# Side-chain swaps in a minibinder against a DUF4180 domain-containing protein

The target was a DUF4180 domain-containing protein from Actinomycetes.

Target sequence: MTETLPETRRMGGLQVMLCPSEGSPLREAAEVLGDAFHHGADWVAVPAERLDPDFFRLRTGVAGEFLQKFANYRIRLAVVGDVTRQVSASDAFRDLVRECDRGTQCWFVPGLEALAERLPRA

Starting binder sequence: GEEERERKRQEVDAEVYELLARAARGVDEEPEGVDDAKEALRELKRLYAKYAEFFNDYQRIFLRILMREAE

Co-folded model of the target and the binder:
């Protein structure tokens, strides 16, 4: 019935908007932040396969634009799925994953269950 | 006062965003643009020394990454 609408789930007292796996590659944060803002989301979970491959190449600026815009909206980003190949292919991306993992603004997690376990309780 | 500080924060934020994009172009070892990327990184370091309080966490993370990759 609402297969094209973004799903939002409550995890640890926070609202998490689930970006679907289907769709064109995401290159600009605005493609998801409008819906996230309207849904009152605290986090957006984006499947790794939904991101344009340039996201994982820091020199392209795609990841930088995403993280800047998410920070401006005060909405956090979770990239969900296996990024082992991308980490292996780029020292800069590996460093980004490592630095983000030490913070609370953007996480790279293997699945939604891992995200839910990691989120603080309200 | 408060309006002037917020205007400066917005100016710095916009400049940092542009400099991060320029500096990031140097991370994949392409020879074109490397000098511009290094210049952008130098300016980023100058801005951080003066306006660190206006850098958000992502900007600080990217700066650290770019400094590491420039080595």
């Amino acid at each position: 019935m609402t297969e094209t609408l973004p799903e939002t789930r409550r995890m640890g007292g926070l609202q998490v908007m689930l970006c679907p796996s289907e769709g064109s590659p995401l290159r600009e944060a605005a493609e998801v932040l409008g819906d996230a803002f309207h849904h009152g989301a605290d986090w957006v979970a984006v499947p790794a396969e939904r991101l344009d491959p340039d996201f994982f190449r820091l020199r392209t600026g795609v990841a930088g634009e995403f993280l800047q815009k998410f920070a401006n909206y005060r909405i956090r980003l979770a990239v969900v799925g296996d990024v082992t190949r991308q980490v292996s292919a780029s020292d800069a991306f590996r460093d980004l994953v490592r630095e983000c993992d030490r913070g609370t603004q953007c996480w790279f997690v293997p699945g939604l269950e891992a995200l839910a376990e990691r989120l603080p309780r309200a | 006062g408060e309006e002037e500080r917020e205007r400066k924060r917005q100016e710095v934020d916009a400049e940092v965003y542009e400099l991060l994009a320029r500096a990031a172009r140097g991370v994949d070892e392409e020879p074109e643009g490397v000098d511009d990327a290094k210049e952008a990184l130098r300016e980023l370091k100058r801005l951080y020394a003066k306006y660190a309080e206006f850098f958000n966490d992502y900007q600080r993370i990217f700066l650290r990454i770019l400094m590491r990759e420039a080595e």

All structures and effects on binding described here came from computational prediction, not laboratory measurement.

## A24S

Put simply, A24S left the binder predicted to stick about as tightly as before. Ala24, in binder helix 1, only grazed target Leu58 and Arg59, and serine did likewise, its hydroxyl finding no steady partner on the target. The starting binder remained the parent sequence.

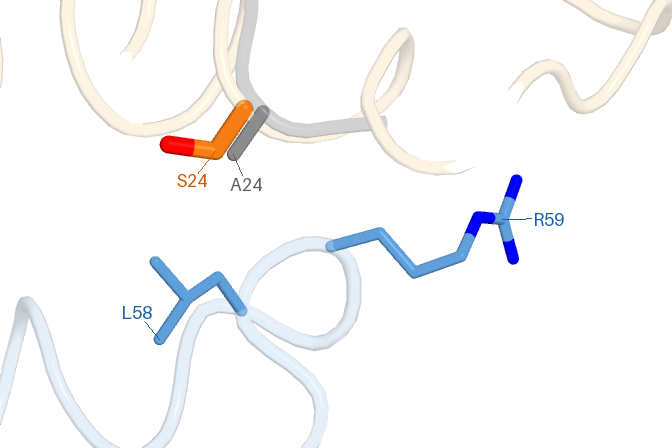
A24S beside target Leu58 and Arg59, with the old side chain gray, the new one orange and target residues blue. Here and below, any dashes link polar atoms that lie close in one sampled model; the text counts only contacts that most of the models share.

## R25G and Q59L

Compared with the parent sequence, R25G with Q59L produced far looser predicted binding. Binder Arg25 in helix 1 had made a backbone hydrogen bond to target Arg59, and Gln59 in helix 3 had hydrogen-bonded to target Gln68. The design could not be placed reliably on the target. Glycine may have loosened the helix, and a leucine side chain cannot hydrogen-bond, but these effects were not separated.

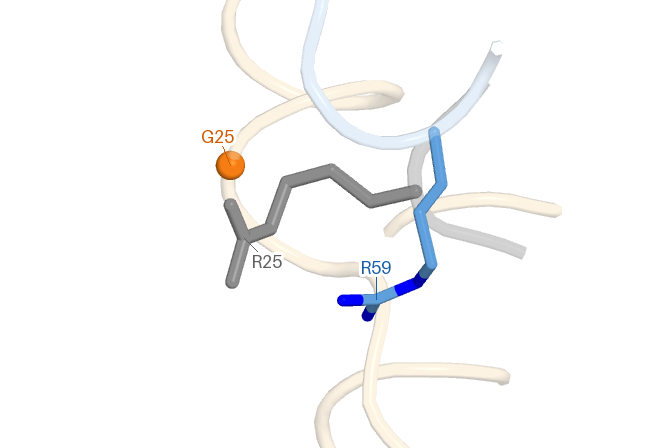
R25G near target Arg59, with the variant laid onto the parent pose.

## D28W and R64Y

The predicted effect of D28W with R64Y on binding was strongly unfavorable. Binder Asp28, in a loop, had formed a salt bridge with target Arg59, as had Arg64 in helix 3 with target Glu99. No dependable binding pose emerged, possibly because bulky neutral rings had replaced complementary charges.

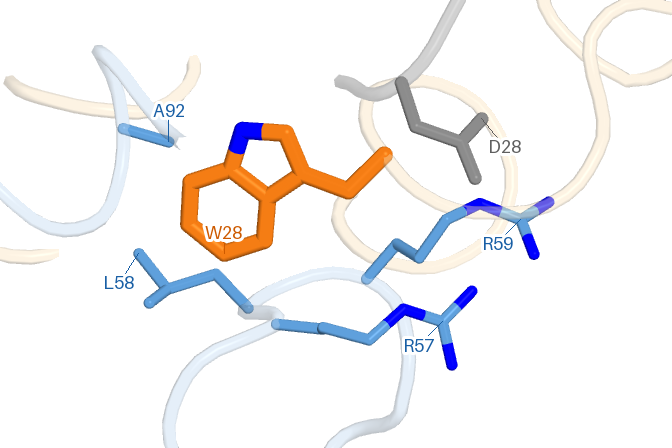
D28W overlaid on the parent pose, near target Arg57, Leu58, Arg59 and Ala92.

## D13E

D13E made the binder stick less tightly in the prediction. Asp13 in binder helix 1 had hydrogen-bonded to target Gln68, whereas Glu13 held no steady contact. Binder Glu69 also lost its packing against target Asp91. Since the charge was unchanged, the extra length was the likely difficulty.

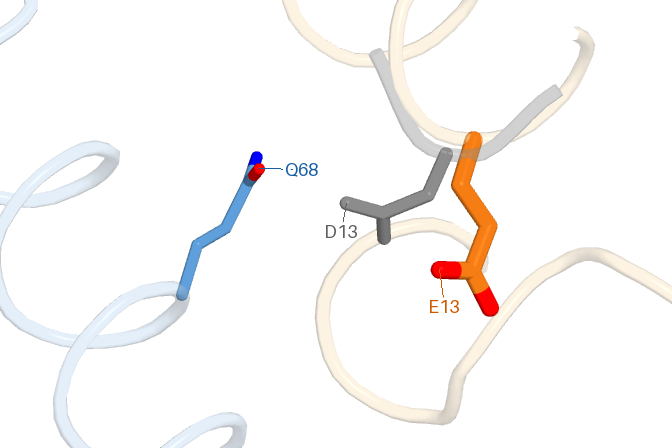
D13E beside target Gln68.

## I65L

Relative to the parent sequence, I65L produced looser predicted binding. Ile65 in binder helix 3 had rested against target Ala92, Asp95, Leu96 and Glu99. Leucine reached target Leu58 but gave up Ala92 and Glu99, and binder Glu69 lost contact with target Asp91. The site appeared sensitive to branching even between equally sized hydrophobic residues.

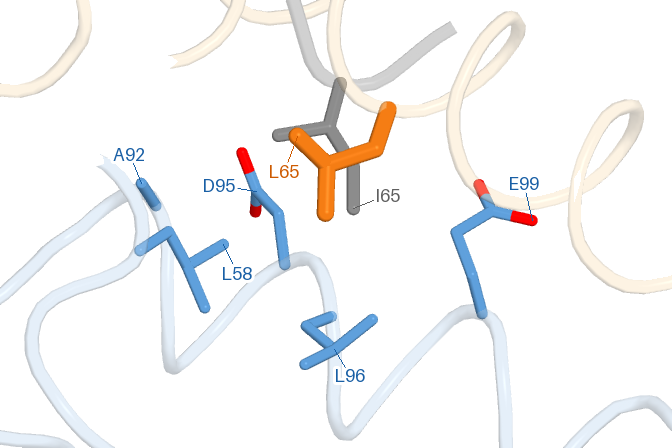
I65L among target Leu58, Ala92, Asp95, Leu96 and Glu99.

## Y58I

The computed effect of Y58I on binding was strongly favorable. Tyr58 in binder helix 3 had lain against target Leu67, Ala71, Gln105 and Cys106, with a hydrogen bond to the Gln105 backbone. Isoleucine gave up that bond and packed against target Leu67, Gln68 and Gln105.

Elsewhere, binder Val27, Gln59 and Ile61 gained packing against target Leu58, Gln68 and Cys100, respectively. A compact hydrophobic side chain may have let the whole binder settle more closely. This design became the parent sequence.

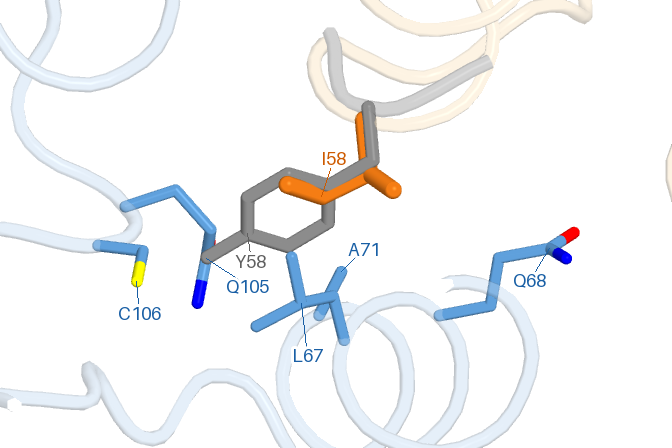
Y58I among target Leu67, Gln68, Ala71, Gln105 and Cys106.

## D28I and E29W

Together, D28I and E29W were predicted to make the binder stick far less tightly. In the parent's loop, Asp28 had hydrogen-bonded to target Ser90, and Glu29 had leaned on target Arg59. Ile28 instead met target Arg59, while Trp29 covered target Leu58 through Gly61 and hydrogen-bonded to the backbone there. However, binder Arg25 lost its bond to target Arg59, and binder Val27 lost target Leu58 and Arg59. The new contacts may have displaced more useful ones.

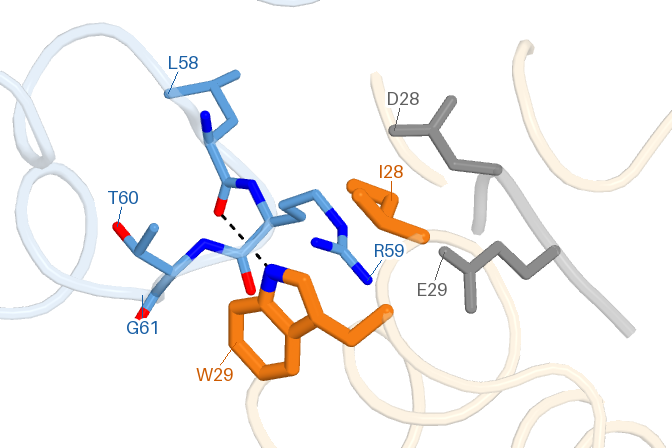
E29W and D28I near target Leu58, Arg59, Thr60 and Gly61, with the old binder laid onto the new pose.

## E18R and D57P

Compared with the parent sequence, E18R with D57P produced tighter predicted binding. Neither binder position, in helices 1 and 3 respectively, steadily touched the target before or after. Binder Asp13 gained a hydrogen bond to target Asn72, and binder Leu20 and Asn56 gained packing against target Gln68 and Ala71, although binder Ile65 and Glu69 lost some packing. Proline may have steadied the start of helix 3, but neither swap was tested alone. Both were carried forward.

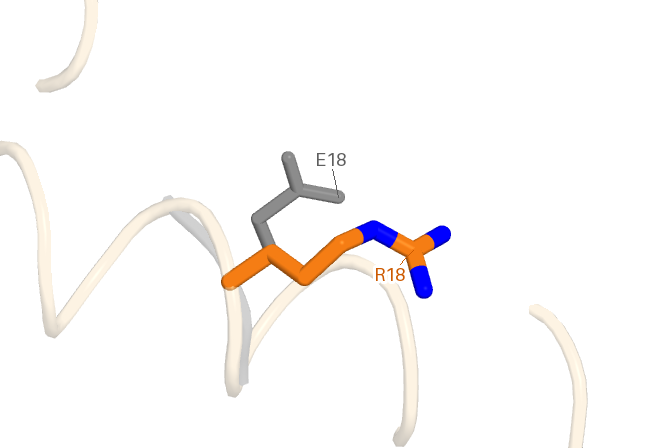
E18R, with no target residue close enough to be drawn.

## I58Y

The predicted effect of I58Y on binding was strongly unfavorable. The restored tyrosine recovered its hydrogen bond to the target Gln105 backbone, but binder Asp13 and Tyr17 lost their bonds to target Asn72 and the Lys69 backbone, and binder Leu20 left target Gln68. This suggested that the large ring kept helix 1 from seating well. Ile58 was retained.

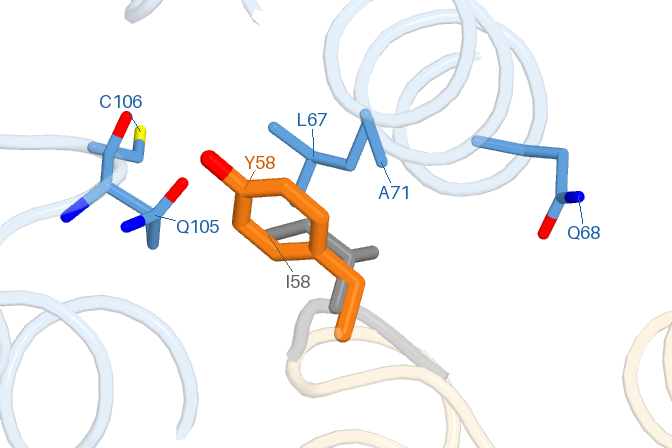
I58Y among target Leu67, Gln68, Ala71, Gln105 and Cys106.

## Y17H and F62H

Put simply, Y17H with F62H made the modelled binder stick far less tightly. Binder Tyr17 in helix 1 had packed against target Glu65 and Gln68, while Phe62 in helix 3 had covered target Ala63, Gly64, Leu67 and Leu96. The design had no trustworthy pose. Polar histidine probably suited the latter, largely nonpolar patch poorly, though losing the tyrosine could also have contributed.

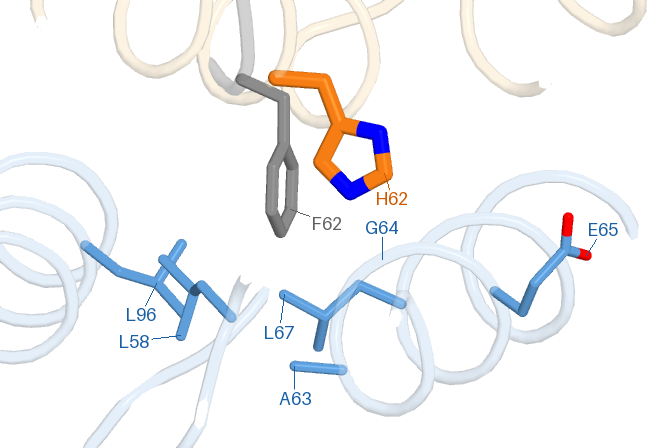
F62H among target Leu58, Ala63, Gly64, Glu65, Leu67 and Leu96.

## L20I and A70L

Against the parent sequence, L20I with A70L produced tighter computed binding. In binder helix 1, Leu20 had packed against target Gln68, which Ile20 only brushed; position 70 in helix 3 made no steady target contact in either form. Binder Glu30 gained a salt bridge with target Arg59 and binder Glu69 regained target Asp91, while binder Arg25, Val27 and Phe62 shed contacts. The local contacts did not explain the improvement. Both swaps entered the parent sequence.

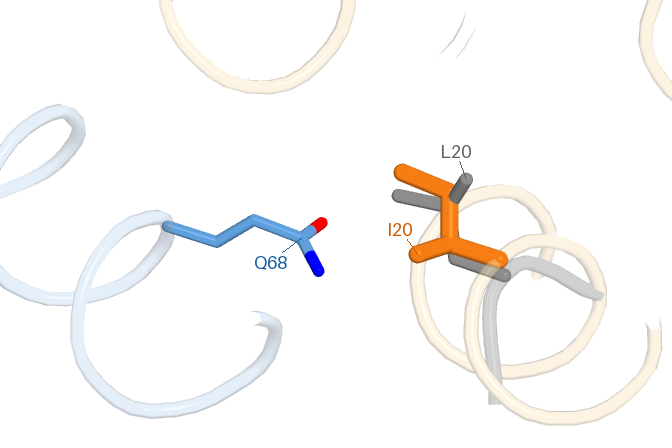
L20I beside target Gln68.

## D13E in the later parent sequence

Here the predicted effect of D13E on binding was strongly unfavorable. Binder Asp13 had hydrogen-bonded to target Asn72, whereas Glu13 bonded to and packed against target Gln68. Binder Tyr17 lost its bond to the target Lys69 backbone, and binder Glu30 lost its salt bridge with target Arg59. In both backgrounds, the shorter acid seemed to fit the spacing better.

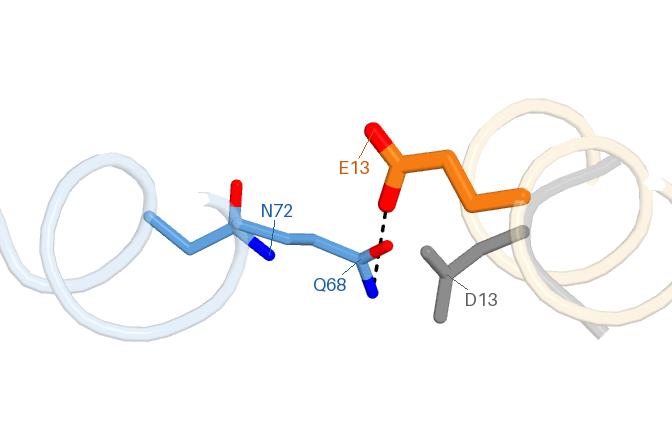
D13E near target Gln68 and Asn72, with the old binder laid onto the new pose.

## I20N and R68Y

I20N with R68Y was predicted to make the binder stick less tightly. Binder Asn20 gained a hydrogen bond to target Gln68. In binder helix 3, Tyr68 replaced the arginine's salt bridge to target Glu99 with a hydrogen bond and packing, and binder Ile65 lost contact with that glutamate. The new bonds may not have repaid the lost charge pairing or hydrophobic bulk.

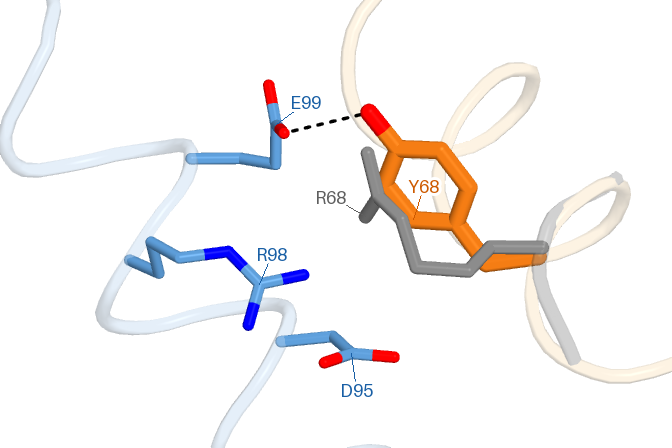
R68Y near target Asp95, Arg98 and Glu99.

## E30Q and F62L

Compared with the parent sequence, E30Q with F62L produced roughly equivalent predicted binding. Gln30 in the binder loop still lay against target Arg59, without the salt bridge. Binder Leu62 met target Gln68, whereas Phe62 had covered target Leu58, Gly64 and Leu96. Neither the charge nor the ring appeared essential, although the swaps could have offset each other. Neither was kept.

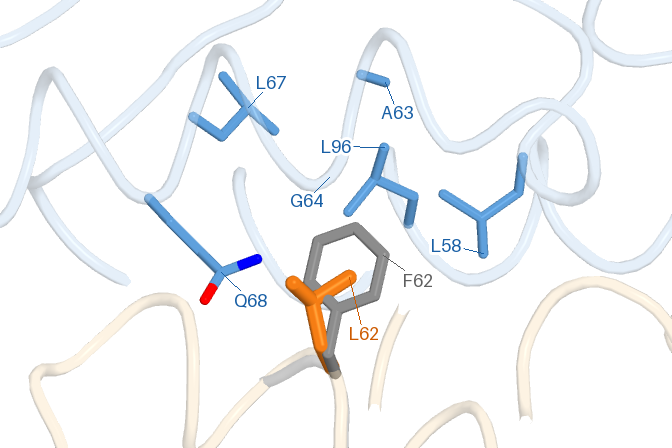
F62L among target Leu58, Ala63, Gly64, Leu67, Gln68 and Leu96.

## Q59K and I61H

The computed effect of Q59K with I61H on binding was strongly unfavorable. In binder helix 3, Gln59 had bonded to and packed against target Gln68, and Ile61 had rested on target Glu99 and Cys100. The design's placement was too uncertain to assign new contacts. Losing either the neutral amide or the hydrophobic packing could have been responsible.

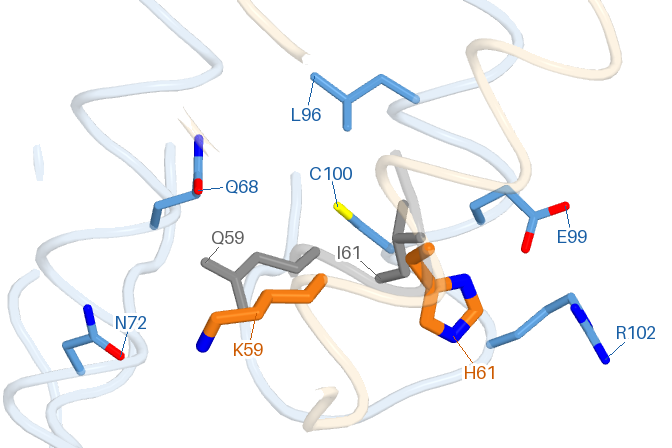
I61H and Q59K overlaid on the parent pose, near target Gln68, Asn72, Leu96, Glu99, Cys100 and Arg102.

## E69R

In the prediction, E69R left the binder sticking much as before. Glu69 in binder helix 3 had sat near the like charges of target Asp91 and Asp95. Arginine formed salt bridges with both but approached target Arg94, and binder Asp28 lost its bond to the target Asp91 backbone. Gains and losses may have cancelled, and the swap was not kept.

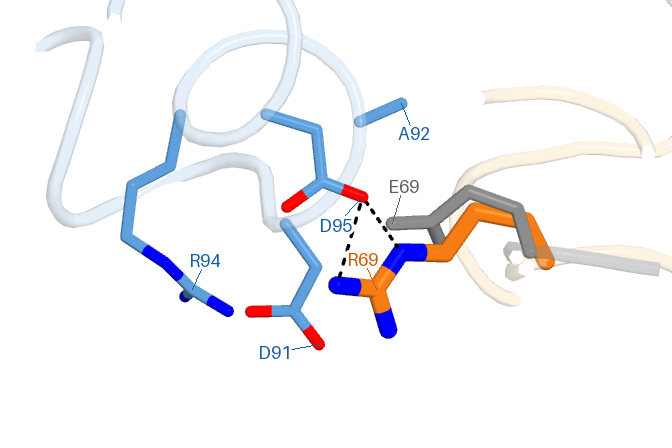
E69R near target Asp91, Ala92, Arg94 and Asp95.

## Y17T and I58N

Relative to the parent sequence, Y17T with I58N produced looser predicted binding. Binder Thr17 scarcely reached target Gln68. Binder Asn58 packed against target Leu67 and bonded to its backbone, but lacked isoleucine's contacts with target Gln68, Ala71 and Gln105. Binder Asp13 and Asn56 also lost their bonds to target Asn72. Reduced packing at either swapped position was a plausible cause.

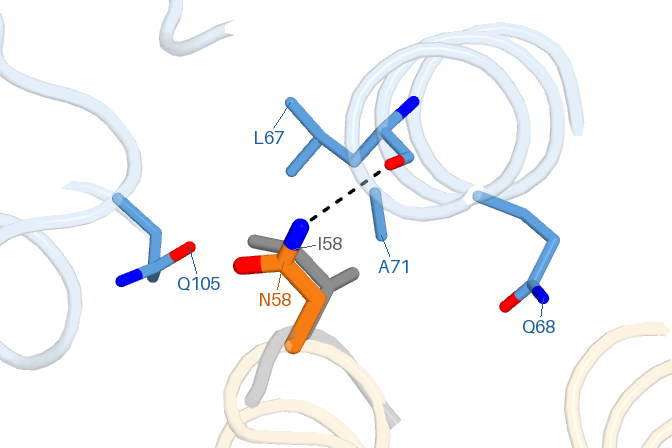
I58N among target Leu67, Gln68, Ala71 and Gln105.

## Y17R and R68S

The predicted effect of Y17R with R68S on binding was essentially null. Binder Arg17 kept the tyrosine's packing against target Gln68 and formed a salt bridge with target Glu65. Binder Ser68 lost the bridge to target Glu99 and only skimmed Asp95. One charge pair may have compensated for the other. The parent sequence was unchanged.

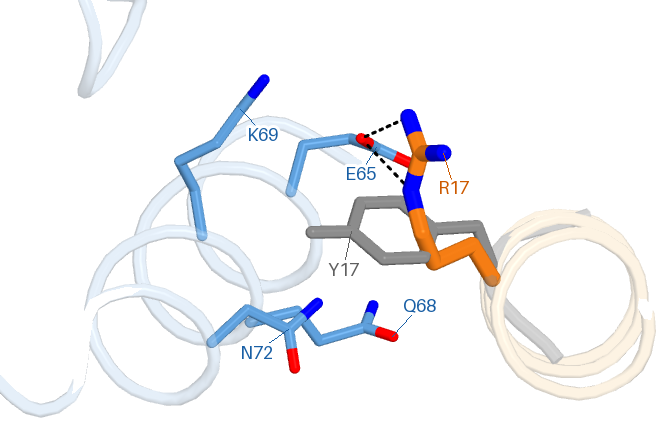
Y17R near target Glu65, Gln68, Lys69 and Asn72.

## V16L

Put simply, V16L left predicted binding about as tight as before. Both side chains, in binder helix 1, made only glancing contact with target Gln68, suggesting a peripheral position. Binder Tyr17 gained a hydrogen bond to target Asn72 without evident benefit, and the swap was not kept.

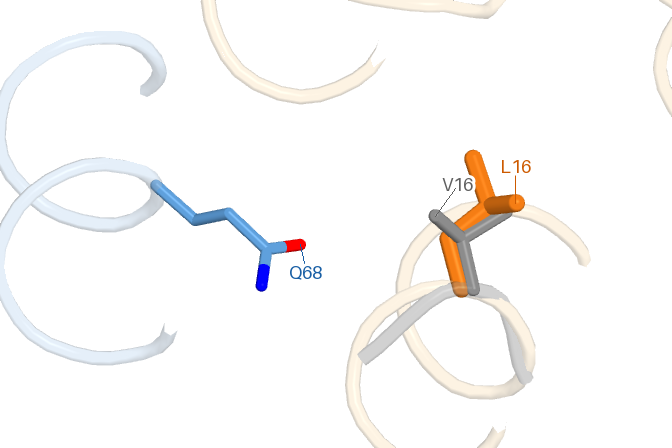
V16L beside target Gln68.

## E18R, L20I, D57P, Y58I and A70L combined

The best design carried these swaps together. It was predicted to bind far better than the starting binder, and its interface was modelled with confidence.

Final binder sequence: GEEERERKRQEVDAEVYRLIARAARGVDEEPEGVDDAKEALRELKRLYAKYAEFFNPIQRIFLRILMRELE

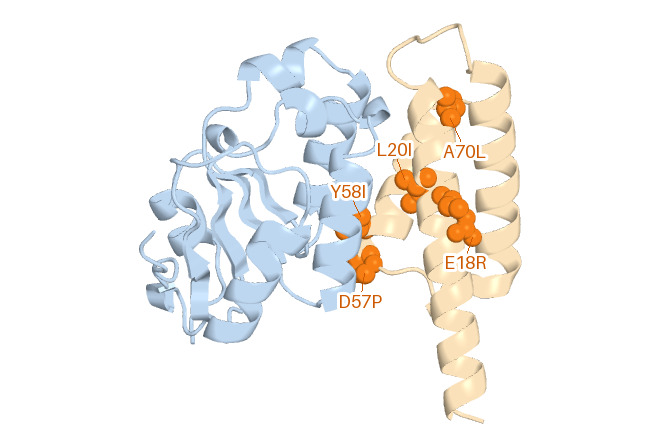
The whole final complex, with the target pale blue, the binder pale orange and side chains that differ from the start as orange spheres.

The predictions favored a hydrophobic face on binder helix 3. The clearest preference was for compact isoleucine over tyrosine at position 58, against target Leu67, Gln68, Ala71 and Gln105. Binder Ile61, Phe62 and Ile65 extended this face around target Leu96 and Glu99. Leucine was tolerated at binder position 62 in a paired swap but disfavored at 65.

Around this face, the favored design paired binder Asp13 and Asn56 with target Asn72, binder Gln59 with target Gln68, binder Asp28 with target Ser90, and binder Arg64 with target Glu99. Binder position 17 appeared to suit a long side chain reaching target Glu65 and Gln68, while binder Val27 and Glu30 lay against target Arg59. The charges at binder positions 30, 68 and 69 seemed more negotiable.

The predictions argued against lengthening binder Asp13 and, on the evidence of paired swaps only, against bulky hydrophobic residues at binder positions 28 and 29, replacing Gln59, or putting polar residues at 58, 61 and 62. An added hydrogen bond or salt bridge was not enough to improve predicted binding when it came at the expense of the surrounding fit.